User: How can a small protein cover a ferredoxin surface where oily and aromatic side chains lie among charges and backbone groups that need polar partners?

The target is a Pseudomonadota ferredoxin: MYVILTSKPGQFRTEIADGLRPLAAYDYLFYGIRKATFVIAELVEETKVRVIDEAWSPPIVNEVPSKFLEKFETPERALHELEHLITFGHMDTKLRKR

The starting minibinder, our first lead, has 88 residues: GKIFKDPQAIAASIFYKNGKLYLLEIKLKDGLKEDPETGEIYPAKIRRAVVIDLENDDSDASVQYFDSNADTKDEFNAWIDEVKEKVQ

Predicted starting complex, target first:
């Protein structure tokens, strides 16, 4: 099974944990400006993912059980959902593979 | 930035409300949309917010669902604000 890990600069950062195998990373570009990064990863073993809330000083670490993450049967299905999720009418939104 | 307000919760985010921590995930589901020019109702993928109380990890009852057929970034952002206000 595959999952999407989300990070938004200056808001929160999601770390790769043991039990996850990163496959690809994409920058979300909103009118050419990076607003988020998505990592598609294989969930090889259930784990807790560190989500670091950077709106605080010092940042607050939250552990999110991987059971709460949406699961995809293939990385291509995960990417297809991301492409749909970033679409807002005719706005200039893109995924750029890193 | 406030000059270019981007979509708030692309795929996932976290937030606090009343001292409780929530995971907000945006997923797609089958639904209905309305063409703004013709009024025609048509089948489409719509957005579902899945809000999970991360401090109550024992229960599926900790999950709340909110659906939206928003098409624009501004509609989506207003909907996310509404979701956060309504979460219990």
């Amino acid at each position: 099974m595959y999952v999407i890990l989300t990070s938004k600069p200056g808001q929160f950062r999601t770390e790769i944990a043991d039990g996850l195998r990163p496959l690809a990373a994409y920058d979300y570009l909103f009118y050419g400006i990076r607003k988020a990064t998505f990592v598609i990863a294989e969930l090889v073993e259930e784990t807790k993912v560190r989500v670091i809330d950077e709106a605080w000083s010092p940042p607050i670490v939250n552990e999110v059980p991987s059971k709460f993450l949406e699961k995809f049967e293939t990385p291509e299905r995960a990417l297809h959902e991301l492409e749909h999720l970033i679409t807002f009418g005719h706005m200039d939104t893109k995924l750029r593979k890193r | 930035g406030k000059i270019f307000k981007d979509p708030q919760a692309i795929a996932a985010s976290i937030f606090y409300k009343n001292g409780k921590l929530y995971l907000l995930e945006i997923k797609l589901k089958d639904g209905l949309k309305e063409d703004p020019e013709t009024g025609e109702i048509y089948p489409a993928k719509i957005r579902r917010a899945v809000v999970i109380d991360l401090e109550n990890d024992d229960s599926d009852a900790s999950v709340q669902y909110f659906d939206s057929n928003a098409d624009t970034k501004d509609e989506f952002n207003a909907w996310i604000d509404e979701v956060k206000e309504k979460v219990q």

Reply: It has to bury nonpolar surface while compensating polar groups for the water they lose. All structures here are modelled, so every effect on binding is a prediction, not a measurement.

User: Assume Phe76→His is introduced in the binder's helix. Is binding predicted to drop?

Reply: Yes, sharply. Phe76 rests against target Phe88, and with histidine no reliable complex emerges. The smaller, more polar ring probably makes a poor partner for that nonpolar side chain.

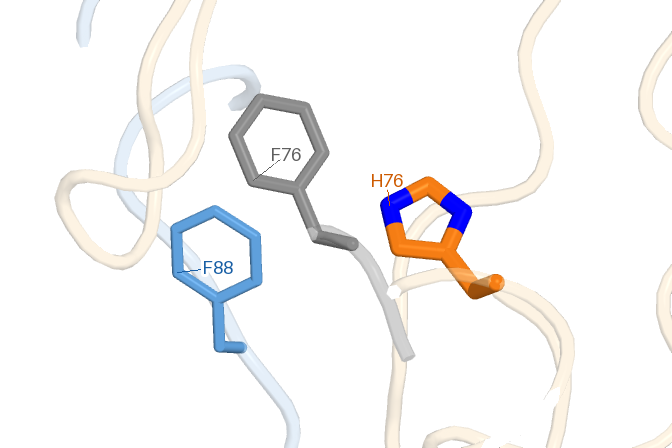
Phe76→His is overlaid on the earlier complex beside target Phe88, with the old side chain gray, the new orange and the target blue. The close-ups each come from a single predicted structure, whose polar contacts are dashed; the description keeps to bonds found in a majority of the models.

User: Give a verdict on Glu25→Pro: tighter, looser or the same?

Reply: Far looser, by prediction. Glu25, in the second strand, touches target Leu69 and hydrogen-bonds to the backbone of target Glu70. The variant finds no convincing placement, perhaps because proline both removes that bond and distorts the strand.

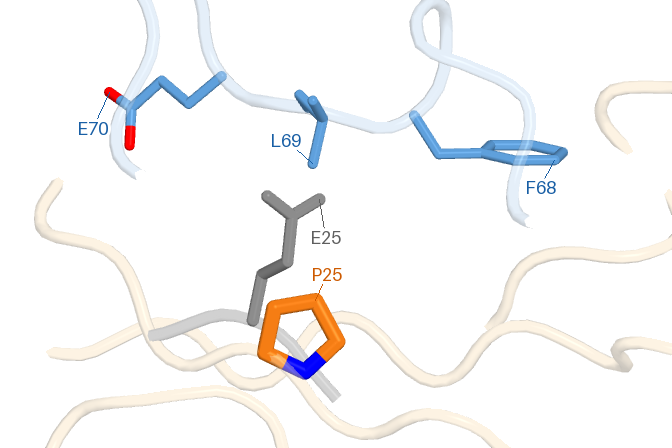
Glu25→Pro is shown with target Phe68, Leu69 and Glu70.

User: What does Ile10→Pro do to affinity?

Reply: It greatly reduces predicted affinity. This loop isoleucine nestles among target Tyr28, Phe38 and Phe88. With proline the binding arrangement becomes uncertain, suggesting that the aromatic cluster needs isoleucine's reach or a less constrained loop.

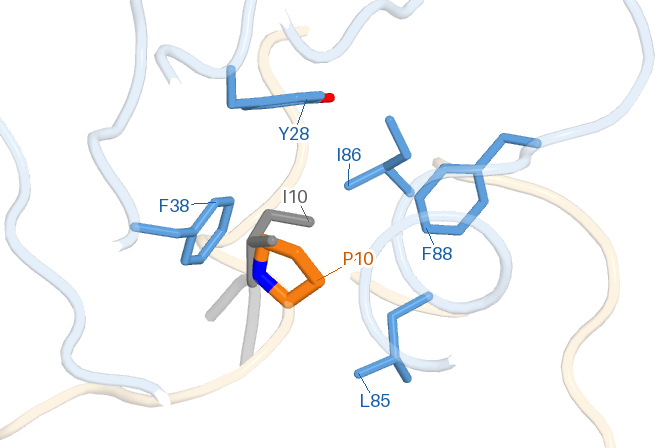
Ile10→Pro is shown with target Tyr28, Phe38, Leu85, Ile86 and Phe88.

User: Do Lys73→Ala and Phe76→His together make the binder stick better?

Reply: No, predicted binding is much worse. Both original helix residues meet target Phe88, and Lys73 also reaches target Met91. No dependable complex remains, but His76 alone does that too, so alanine's effect is unknown.

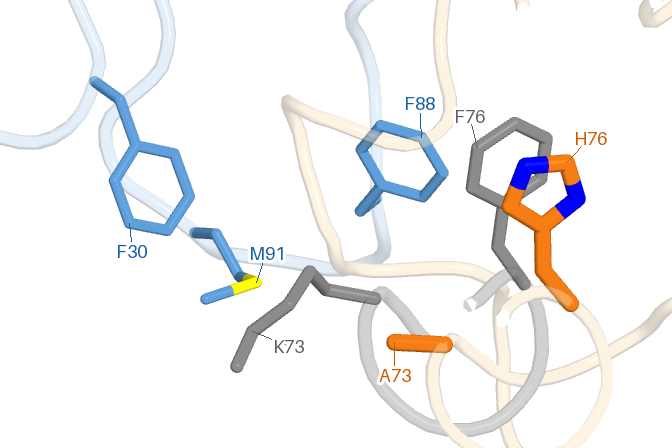
Lys73→Ala and Phe76→His are overlaid on the earlier complex near target Phe30, Phe88 and Met91.

User: Would Glu25→Trp bind any differently from the current lead?

Reply: Yes, more weakly in the prediction. Tryptophan keeps the contact with target Leu69 but loses the backbone hydrogen bond to target Glu70. Added bulk apparently cannot replace that polar link.

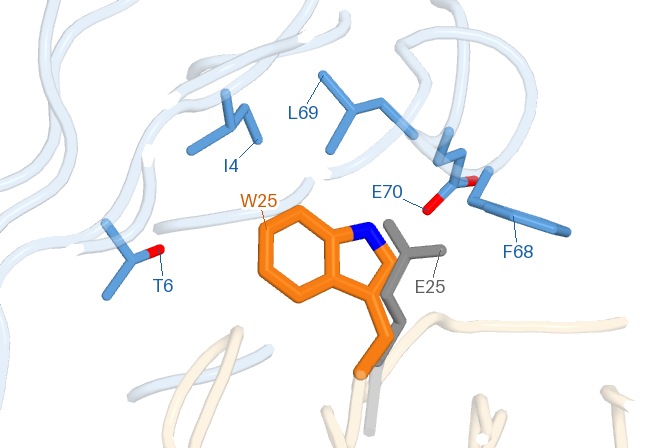
Glu25→Trp is shown with target Ile4, Thr6, Phe68, Leu69 and Glu70.

User: Assume Leu23→Tyr is introduced. Is binding predicted to drop?

Reply: No, it is predicted to rise. From the second strand, leucine only grazes target Val64 and Phe68, whereas tyrosine settles against target Val51, Val64 and Leu69. The ring probably fills this hydrophobic patch better, although binder Ile14 loses contact with target Val51. This variant becomes the current lead.

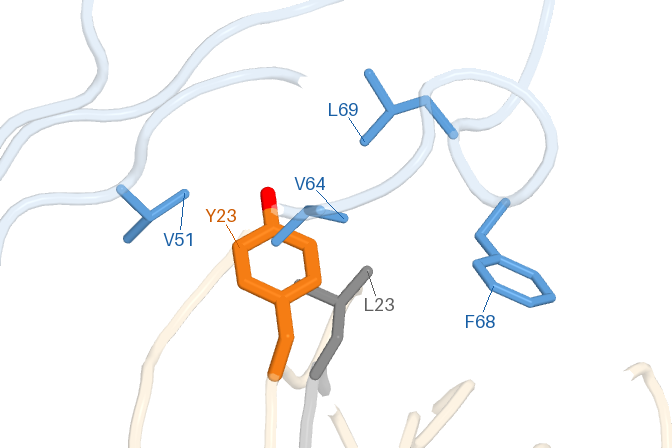
Leu23→Tyr is shown with target Val51, Val64, Phe68 and Leu69.

User: What is the verdict on Tyr23→Trp: tighter, looser or the same?

Reply: About the same, as modelled. Tryptophan covers the same target residues, suggesting that either large aromatic suits the patch. Elsewhere, gains such as binder Phe4 meeting target Phe30 accompany binder Ile10 leaving target Phe88. Tyr23 stays.

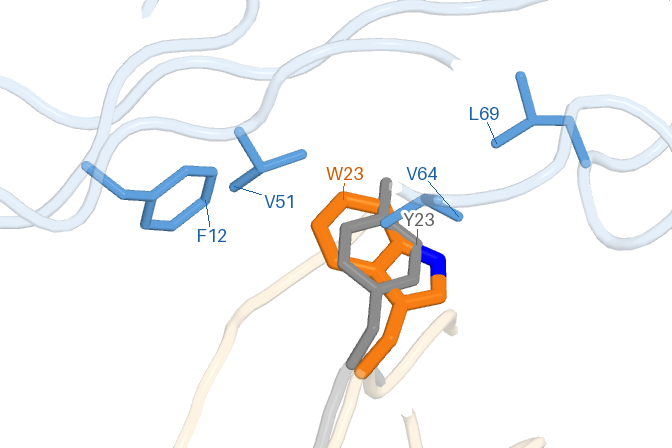
Tyr23→Trp is shown with target Phe12, Val51, Val64 and Leu69.

User: What do Ala12→Ile and Glu25→Leu do to affinity?

Reply: They reduce predicted affinity. In the first strand, Ile12 keeps alanine's contact with target Thr6 and adds target Phe12. Leu25 removes a negative charge near target Glu70 but forfeits the backbone hydrogen bond, and binder Ile26 parts from target Leu85. The missing bond fits the earlier position 25 results, though this round cannot separate the replacements.

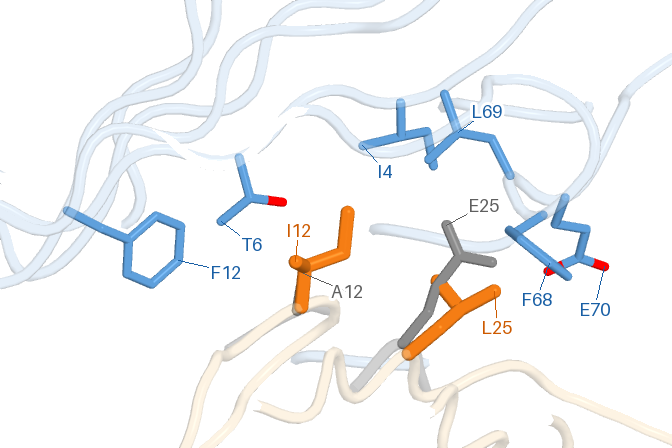
Ala12→Ile and Glu25→Leu are shown with target residues including Thr6, Phe12, Phe68 and Glu70.

User: Does Ala12→Gly make the binder stick better?

Reply: No, it makes predicted binding far worse. Alanine's methyl group sits against target Thr6, and without it the binder has no well-defined position. Glycine may also make the strand too flexible.

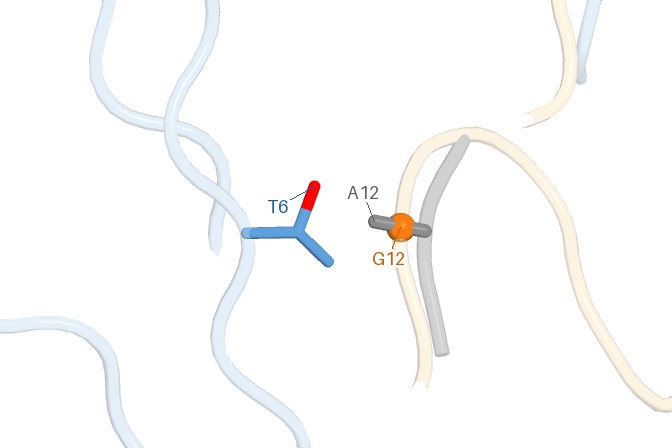
Ala12→Gly is shown with target Thr6.

User: Would Lys27→Arg bind any differently from the current lead?

Reply: Yes, it is expected to bind more strongly. This second-strand position still lies against target Glu70, but arginine adds a hydrogen bond to the backbone of target Phe68, plausibly because its guanidinium group offers more donors and reach. Binder Asp6 also gains a salt bridge to target Lys35. Arg27 is carried forward.

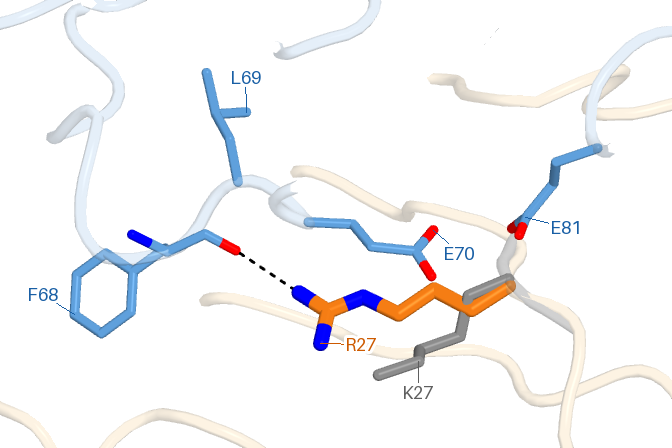
Lys27→Arg is shown with target Phe68, Leu69, Glu70 and Glu81.

User: Assume Tyr16→Lys and Leu54→Asn are introduced. Is binding predicted to drop?

Reply: No, it is predicted to stay about level. In the first strand, position 16 trades hydrogen bonds with target Asp53 and Trp56 for contact with target Ile60. Loop position 54 trades contact with target Val64 for a hydrogen bond to target Asn62. The exchanges may offset each other, and neither is kept.

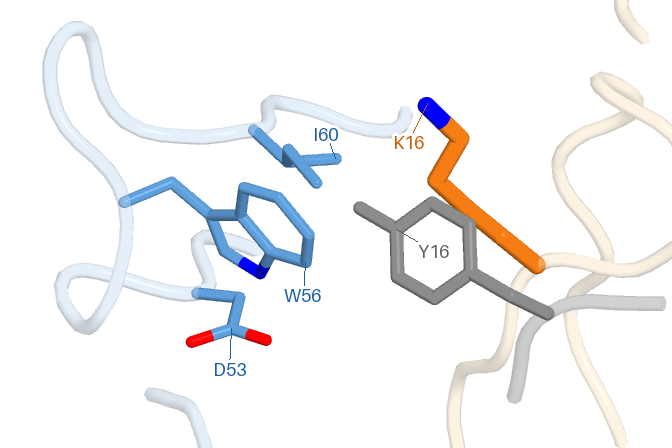
Tyr16→Lys is shown with target Asp53, Trp56 and Ile60.

User: Give a verdict on Leu28→Trp with Phe76→Met: tighter, looser or the same?

Reply: Looser, by prediction. Trp28, in the second strand, retains contact with target Glu81, His84 and Leu85 and adds a hydrogen bond to that histidine. Met76 still meets target Phe88. However, binder Arg47 loses its hydrogen bonds to the backbone of target Leu85 and Thr87. That indirect loss may outweigh the gain, but neither replacement can be singled out.

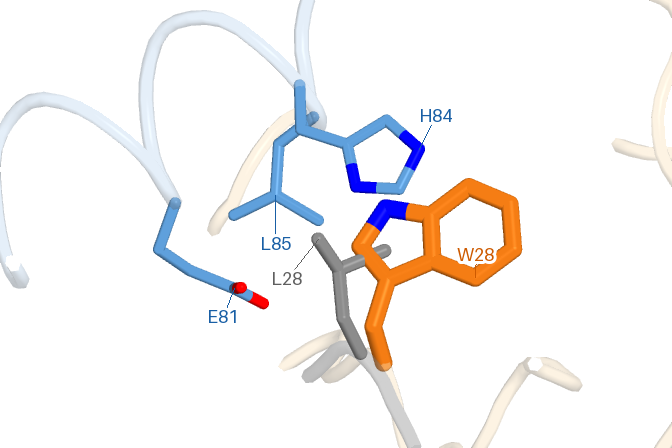
Leu28→Trp is shown with target Glu81, His84 and Leu85.

User: What do Leu21→Pro and Asp71→Glu do to affinity?

Reply: They raise predicted affinity, and both join the current lead. Their own contacts do not explain it: Pro21, in the second strand, touches target Asn62 less than leucine does, and loop residue 71 only skims target Phe88 either way. The interface may settle differently, since binder Ile14 and Tyr16 now engage target Asn62 and binder Gln8 regains a backbone hydrogen bond to target Lys8, while salt bridges to target Lys35 and Lys48 disappear.

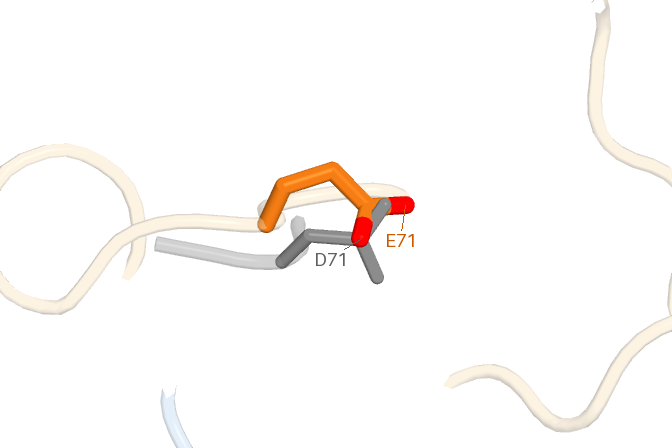
Asp71→Glu is shown with no target residue close enough to draw.

User: Does Asp57→Ala make the binder stick better?

Reply: No, predicted binding stays roughly where it is. Either loop residue leans on target Pro65, so the charge seems dispensable here. Asp57 stays.

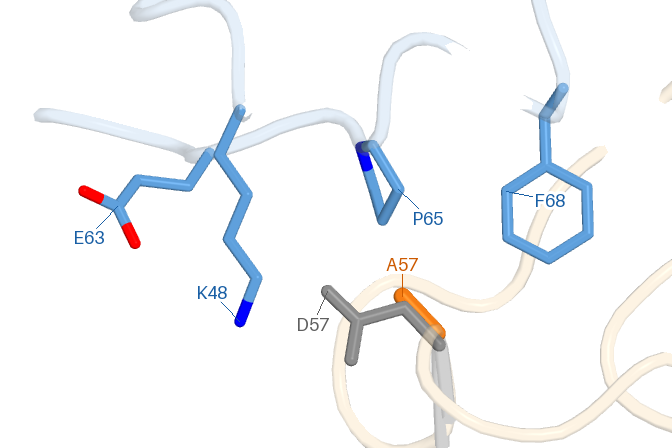
Asp57→Ala is shown with target Lys48, Glu63, Pro65 and Phe68.

User: Would Arg47→Gln bind any differently from the current lead?

Reply: Yes, more weakly, as modelled. From the third strand, arginine hydrogen-bonds to the backbone of target Leu85 and Thr87 and lies along target Phe88. Glutamine makes no lasting contact, probably because it is too short.

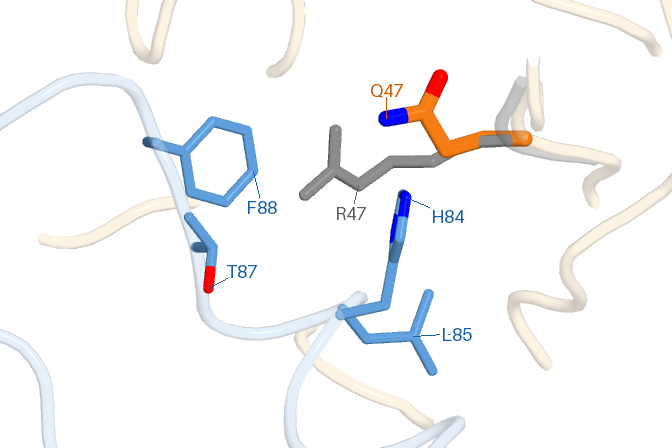
Arg47→Gln is shown with target His84, Leu85, Thr87 and Phe88.

User: Assume Asp6→Glu is introduced. Is binding predicted to drop?

Reply: No, it is predicted to hold about steady. Both loop residues touch target Phe30 and Lys35, and glutamate adds a salt bridge to that lysine. Competition from water may leave the bridge worth little. Asp6 stays.

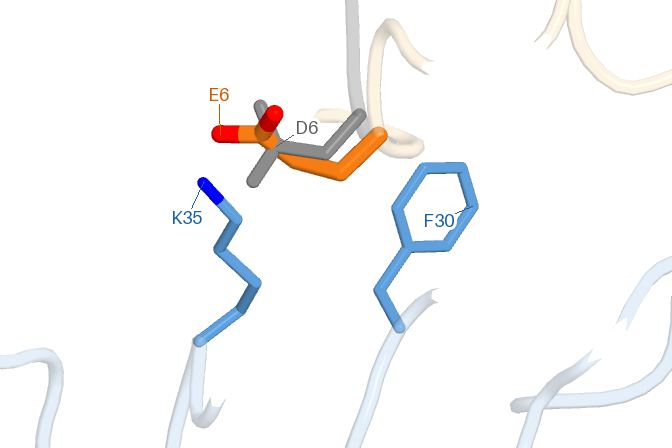
Asp6→Glu is shown with target Phe30 and Lys35.

User: Which design ranks highest overall?

Reply: The one carrying Leu21→Pro, Leu23→Tyr, Lys27→Arg and Asp71→Glu, which is predicted to bind far better than the start, with a confidently modelled interface.

Its sequence is: GKIFKDPQAIAASIFYKNGKPYYLEIRLKDGLKEDPETGEIYPAKIRRAVVIDLENDDSDASVQYFDSNAETKDEFNAWIDEVKEKVQ

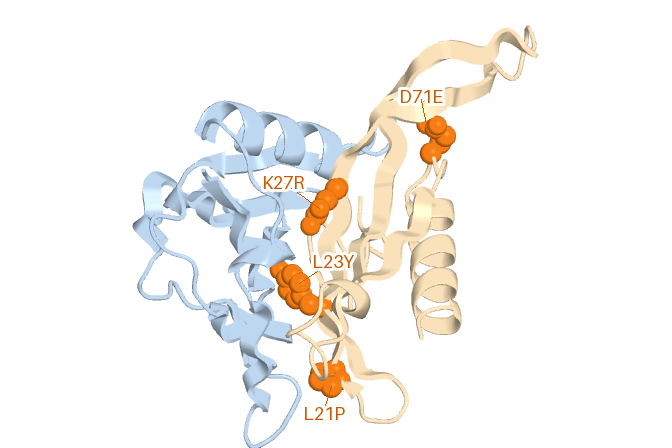
The final complex shows the target in pale blue and the binder in pale orange, with side chains that differ from the start as orange spheres.

User: What does this target want from a binder?

Reply: The predictions favor nonpolar cover for two patches. Binder Ile10 and Phe76 serve the aromatic region around target Tyr28, Phe38 and Phe88, while tyrosine or tryptophan at binder position 23 covers target Val51, Val64 and Leu69. They also favor long polar side chains that reach the target's backbone, namely binder Glu25, Arg27 and Arg47. Binder Pro21 and Glu71 are supported only as a pair, and positions 6 and 57 tolerate the replacements tried.

In the binder, they disfavor proline at 10 or 25, tryptophan at 25, glycine at 12, glutamine at 47 and histidine at 76. They also caution against gaining a local contact at the cost of hydrogen bonds to the target's backbone.